Researcher: The target is a DUF4911 domain-containing protein from a Deltaproteobacteria bacterium: MNSVVLRLARKDIAYVKFILEGYDGLGVMRTLDPYTARVVIEYPKAQYDVLASLIDALKKERVVKEVLSWQA

The starting binder is a nanobody: QVQLVESGGGLVQAGGSLRLSCAASGFTVSSHIMAWYRQAPGKEREWVAAINRGTDATRYADSVKGRFTISRDNAKNTVYLQMNSLKPEDTAVYYCNVDYLSSSGTYRIYWGQGTQVTVSA

Here is the predicted structure of the unmutated complex.
Amino acid sequence: MNSVVLRLARKDIAYVKFILEGYDGLGVMRTLDPYTARVVIEYPKAQYDVLASLIDALKKERVVKEVLSWQA
Amino acid sequence: QVQLVESGGGLVQAGGSLRLSCAASGFTVSSHIMAWYRQAPGKEREWVAAINRGTDATRYADSVKGRFTISRDNAKNTVYLQMNSLKPEDTAVYYCNVDYLSSSGTYRIYWGQGTQVTVSA
Repeated sequence: MNSVVLRLARKDIAYVKFILEGYDGLGVMRTLDPYTARVVIEYPKAQYDVLASLIDALKKERVVKEVLSWQA
Repeated sequence: QVQLVESGGGLVQAGGSLRLSCAASGFTVSSHIMAWYRQAPGKEREWVAAINRGTDATRYADSVKGRFTISRDNAKNTVYLQMNSLKPEDTAVYYCNVDYLSSSGTYRIYWGQGTQVTVSA
């Protein structure tokens, strides 16, 4: 199982989780630290391209502040 | 071409209600996650509410729970935000957006131009 660690805008944690729940099989998010808005998304290898597209779009909107690590 | 047009904003006294509309074209609102954001002067844009594709499951920011309701009219291809018990701190430009996942796997976010909501004390 692959994972990516992100720092989000704190106000958007619930929204990003809602997106992932709405697009079946894309990934499952867990909050690592709600104060710093660090989250991890565990995802199937086959979904890498879709998830990368989502993360890029969310970075442009400043919903994702930083990609901290990516375990492909 | 994906377009979103918000309407229904205006001036209202505290305690009042407004219903915002987001008319969509170029896609079917029931097939995508739709959301409302707002931005007050000098502040970052903040998520308000979202509605899931297909099942109409909804989620709200804590600051609006119990006061705001997001809904969808598929026949009109329109998303609504019913805002009740409005407070001066709800004053903002309200934007709708779509989280658009294409059949090819490309994810994009499209935004409307916004509608002003002003809540006077």

Numbering is sequential along each chain, not an antibody scheme. What is the site like?

Modeller: Every structure and outcome here is predicted, with no binding measurements behind it. The site is mostly helical. The target's Y15 and F18 meet the binder's framework, CDR1 and CDR2, while CDR3 covers the target's I19, Y23, V50, L54 and A57. Charged target residues, including D12, E21 and E61, provide polar partners.

Researcher: The first design has the replacement T55S in CDR2. How does it fare?

Modeller: It comes out ahead in the prediction and becomes the running best. Neither threonine nor serine keeps a steady hold on the target. The binder's I33 gains a backbone hydrogen bond to the target's Y23, so any benefit is probably indirect.

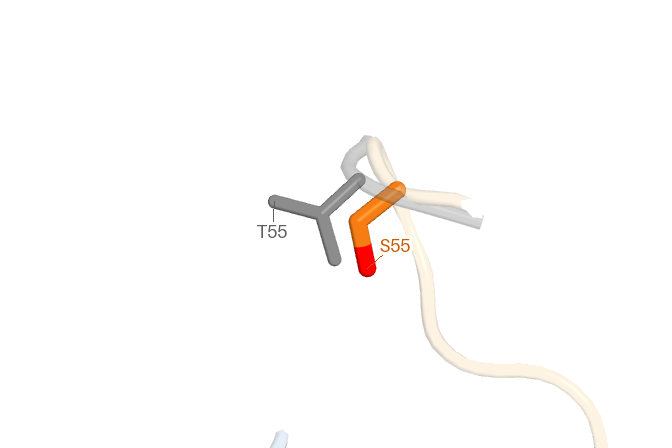
T55S, with the old side chain gray and the new one orange; target residues, blue in these close-ups, are too distant to appear. Here and below, any dashes link polar atoms that lie close in one sampled model; only those that persist from model to model count as bonds in the text.

Researcher: What about D99L with T106V, both in CDR3?

Modeller: The pair comes out ahead and is carried forward. Aspartate touched the target's I19 and hydrogen-bonded to its Y15 and Y23. Leucine gives up those bonds and lies against I19 and L54. Position 106 only grazes the target's S53 either way. Removing a charge from oily surroundings plausibly helps, though the replacements are not separated.

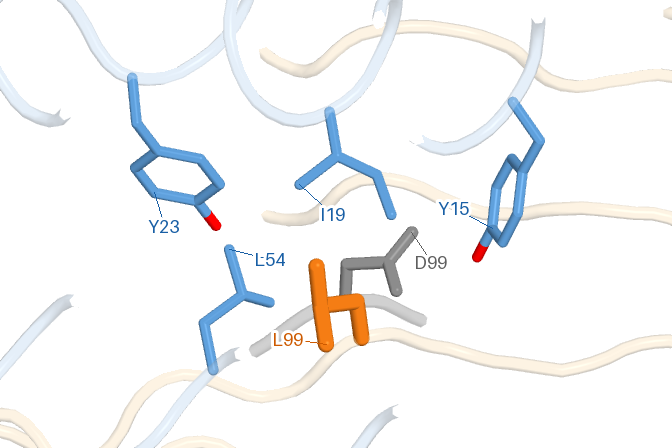
D99L with the target's Y15, I19, Y23 and L54.

Researcher: And Y107F, in the same loop?

Modeller: This comes out ahead, giving a new running best. Phenylalanine keeps tyrosine's contacts with the target's Y23, V50, S53 and L54, including the backbone hydrogen bond to S53, and adds L26. This largely hydrophobic patch seems to prefer a ring without a hydroxyl.

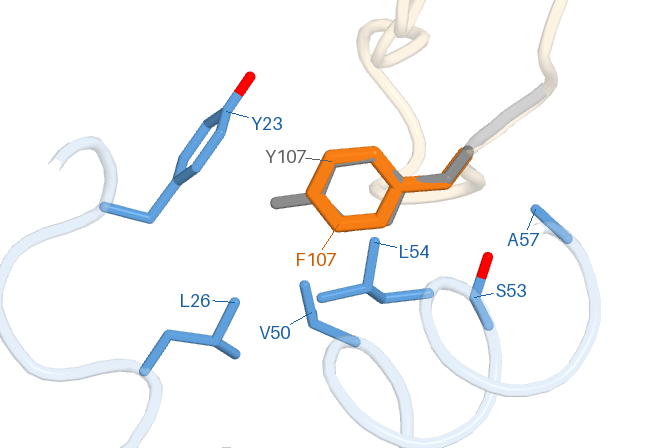
Y107F with the target's Y23, L26, V50, S53 and L54.

Researcher: What does N52L do in CDR2?

Modeller: It falls behind in the prediction and is dropped. Asparagine rested against the target's F18, and leucine touches both F18 and G22, while the binder's R59 loses the target's A14. A polar side chain may suit this spot better, but the contacts give no clear reason.

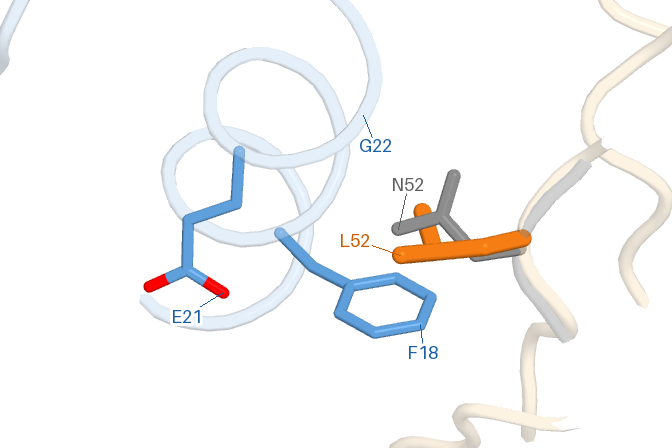
N52L with the target's F18, E21 and G22.

Researcher: How about L99F and F107W together in CDR3?

Modeller: That design comes out far behind the running best. At 99, phenylalanine trades the target's I19 for L58. At 107, tryptophan gains a hydrogen bond to the target's V50 backbone but loses L26. The framework also loses contacts with the target's D12 and A14. The larger rings may unseat the binder, and either could be responsible.

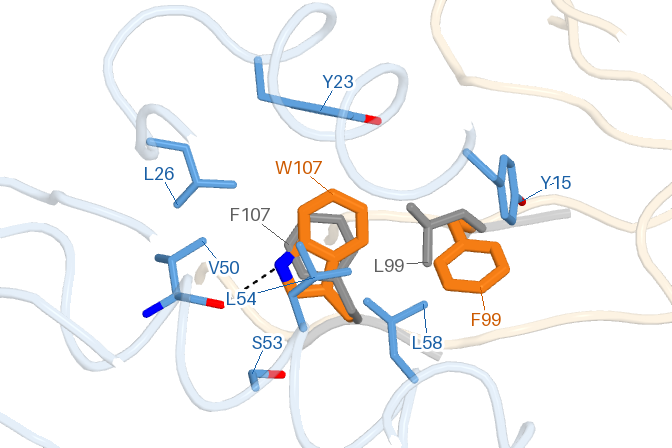
L99F and F107W with the target's Y23, L26, V50, L54 and L58.

Researcher: And N52Q in CDR2 with L101F in CDR3?

Modeller: The prediction puts this ahead, so both join the running best. Glutamine keeps asparagine's contact with the target's F18 and adds a hydrogen bond to its backbone, probably thanks to its longer reach. Leucine at 101 touched the target's Y23; phenylalanine also covers V50, which the binder's F107 releases. Either replacement could supply the gain.

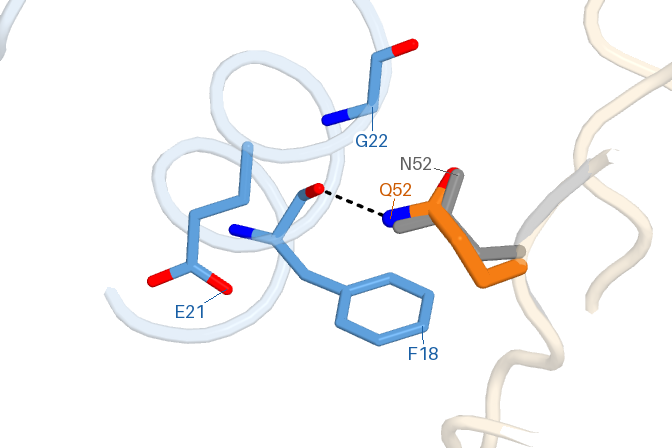
N52Q with the target's F18, E21 and G22.

Researcher: What happens with I51V and R53K in CDR2?

Modeller: They come out about level, and the running best stands. Position 51 hardly reaches the target's F18 before or after. Lysine, long and positive like arginine, preserves the hydrogen bond to the target's G22 backbone and the contact with Y23.

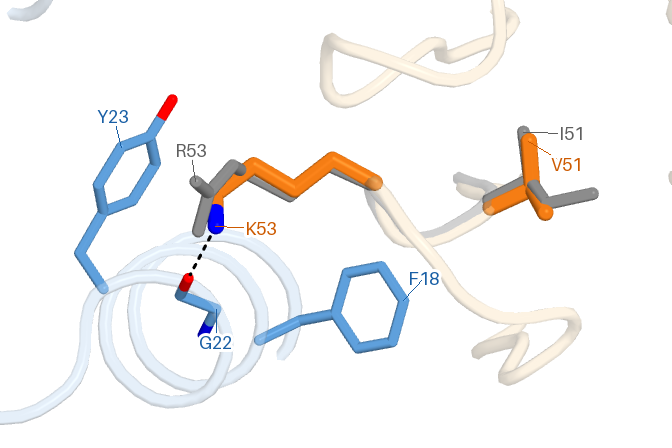
I51V and R53K with the target's F18, G22 and Y23.

Researcher: And F101P with G105K in CDR3?

Modeller: The prediction is roughly unchanged, and neither is kept. Proline gives up most of phenylalanine's contact with the target's Y23 and V50. Lysine settles against V50, which glycine only skimmed, and the binder's F107 exchanges the target's L26 for V50. Either the neighbours compensate or the ring at 101 matters little.

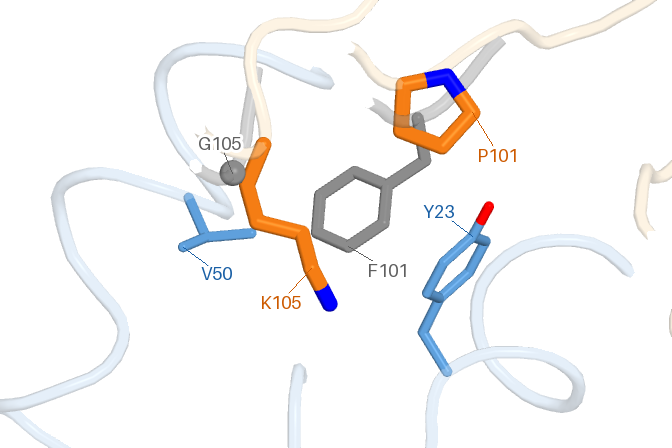
F101P and G105K with the target's Y23 and V50.

Researcher: How does Q52R in CDR2 do alongside F107V in CDR3?

Modeller: Far behind the running best. Arginine forms a salt bridge with the target's E21 but lacks glutamine's hydrogen bond to the F18 backbone. Valine still touches the target's S53 and L54 but loses Y23 and L26. The salt bridge apparently cannot offset these losses.

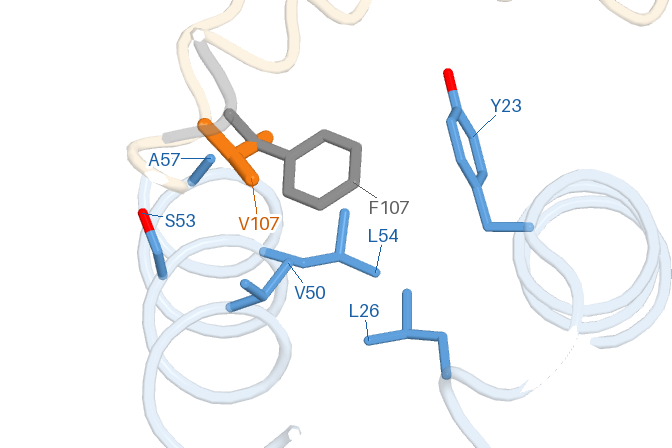
F107V with the target's Y23, L26, S53 and L54.

Researcher: And Q52K with F107V?

Modeller: This design also comes out far behind. Lysine touches the target's F18 and G22 without glutamine's hydrogen bond, and valine again misses Y23 and L26. As with arginine, the binder's I33 loses the target's F18 and its Y37 loses D12, suggesting a wider disturbance.

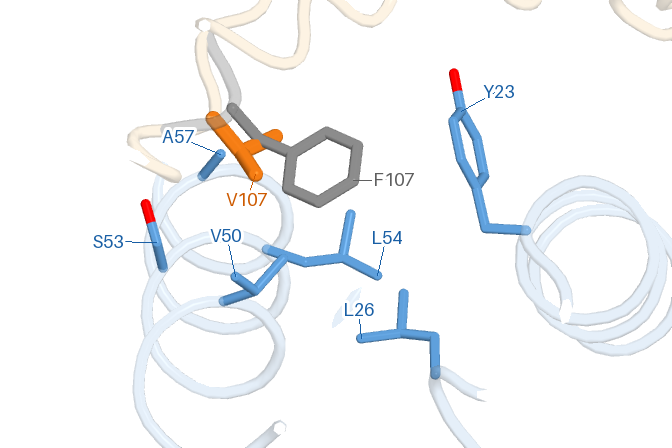
F107V with the target's Y23, L26, V50 and L54.

Researcher: What about L99Y alone in CDR3?

Modeller: The prediction places it far behind. Tyrosine keeps leucine's contacts with the target's I19 and L54 and adds Y15 and L58. Yet the binder's I33, Y37 and E46 lose their respective links to the target's F18, D12 and K11. A ring here may wedge the partners apart, which would fit the phenylalanine design too.

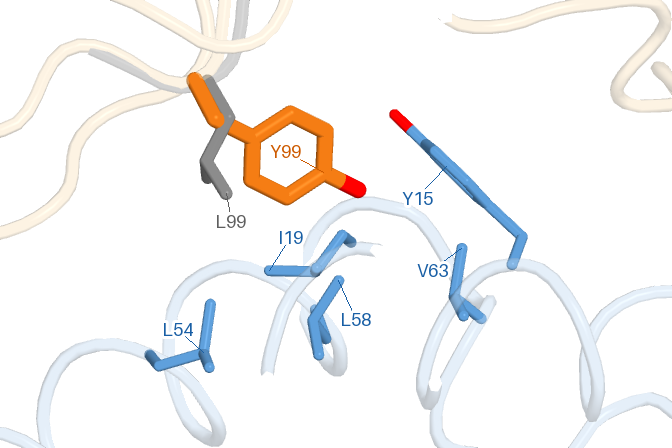
L99Y with the target's Y15, I19, L54 and L58.

Researcher: And Q52L in CDR2 with F101W in CDR3?

Modeller: Together they come out far behind the running best. Leucine touches the target's F18 and G22 but cannot make glutamine's side-chain hydrogen bond. Tryptophan only brushes the target's Y23 and V50, where phenylalanine sat closely. Leucine at 52 has already trailed on its own, but both may contribute.

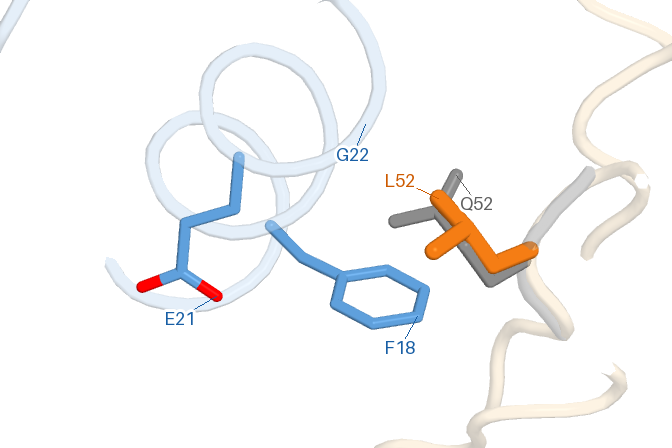
Q52L with the target's F18, E21 and G22.

Researcher: What comes of I51F in CDR2 and I109Y in CDR3?

Modeller: The design finishes about even and is not kept. Position 51 stays marginal. Tyrosine retains isoleucine's contacts with the target's A57, L58 and E61 and adds a hydrogen bond to Y15. Meanwhile the binder's I33 loses the target's F18 and Y23, perhaps cancelling the gain.

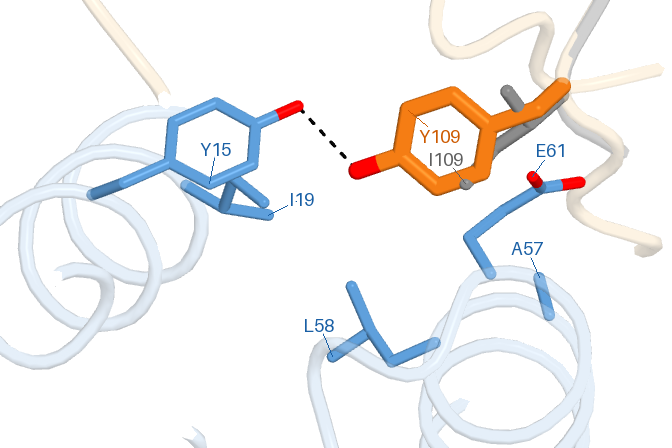
I109Y with the target's Y15, A57, L58 and E61.

Researcher: What does F107V do by itself?

Modeller: It comes out behind. Valine keeps the backbone hydrogen bond to the target's S53 but is too short for Y23 and L26. The binder's F101 picks up the target's L26 and L54, apparently without making up for the missing ring. The drop is smaller than with arginine or lysine at 52, so those probably carry their own cost.

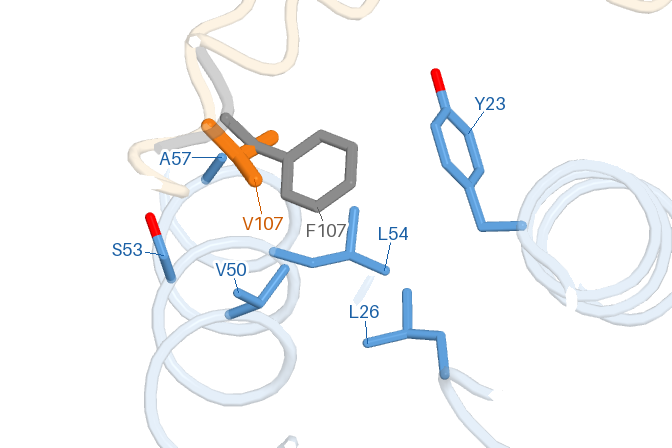
F107V with the target's Y23, L26, S53 and L54.

Researcher: And I33S in CDR1 with T58D in CDR2?

Modeller: This pair trails the running best. Isoleucine lay against the target's F18, I19 and Y23, whereas serine makes no lasting contact. Position 58 scarcely meets F18 in either form. Lost hydrophobic packing is the likelier cause, although the added charge could matter.

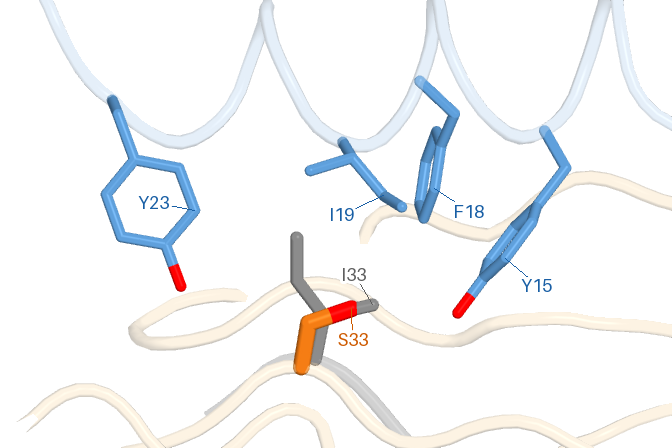
I33S with the target's Y15, F18, I19 and Y23.

Researcher: How do R53F and A57F fare in the binder's CDR2?

Modeller: About level, so the running best holds. Phenylalanine at 53 loses arginine's hydrogen bond but rests against the target's G22 and Y23, while position 57 stays at the fringe of the target's F18. That bond appears replaceable by packing.

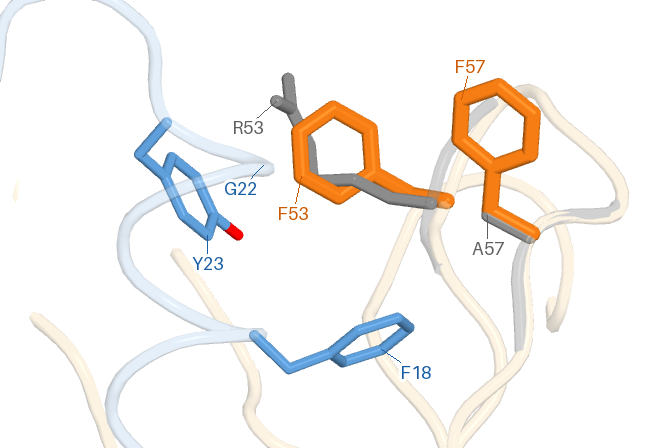
R53F and A57F with the target's F18, G22 and Y23.

Researcher: And I51L in CDR2 with F101Y in CDR3?

Modeller: The prediction hardly moves, and neither is carried forward. Position 51 again only grazes the target's F18. Tyrosine touches the target's Y23 and V50 as phenylalanine did, so a hydroxyl seems tolerated here.

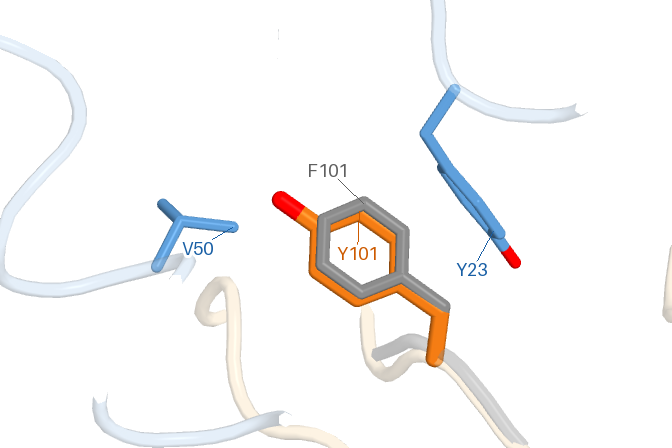
F101Y with the target's Y23 and V50.

Researcher: Which design is best overall?

Modeller: The one carrying N52Q, T55S, D99L, L101F, T106V and Y107F. It comes out far ahead of the start, with a confidently predicted interface: QVQLVESGGGLVQAGGSLRLSCAASGFTVSSHIMAWYRQAPGKEREWVAAIQRGSDATRYADSVKGRFTISRDNAKNTVYLQMNSLKPEDTAVYYCNVLYFSSSGVFRIYWGQGTQVTVSA

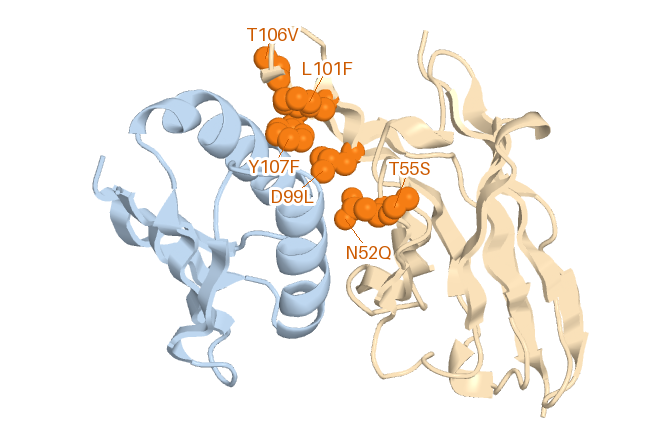
The final complex, target pale blue and binder pale orange, with side chains that differ from the start as orange spheres.

Researcher: So what does this target want from a binder?

Modeller: The predictions favor hydrophobic side chains of well-matched size. Phenylalanine at 107 has the most direct support, covering the target's Y23, L26 and L54. Leucine at 99 suits the target's I19 and L54, isoleucine at 33 spans F18, I19 and Y23, and glutamine at 52 offers a hydrogen bond to the F18 backbone, though these three are supported partly by paired replacements.

Around that core, the best design keeps the binder's Y37 and W47 against the target's Y15, with E46, R59 and W111 making polar links to the target's K11, E21 and E61. Binder positions 51, 53 and 109 appear tolerant, as does 101, with tryptophan in doubt.

The predictions argue against aromatic rings at 99, valine at 107, leucine or a positive charge at 52, and probably serine at 33. Extra contacts at one position are no assurance of progress when others are lost across the interface.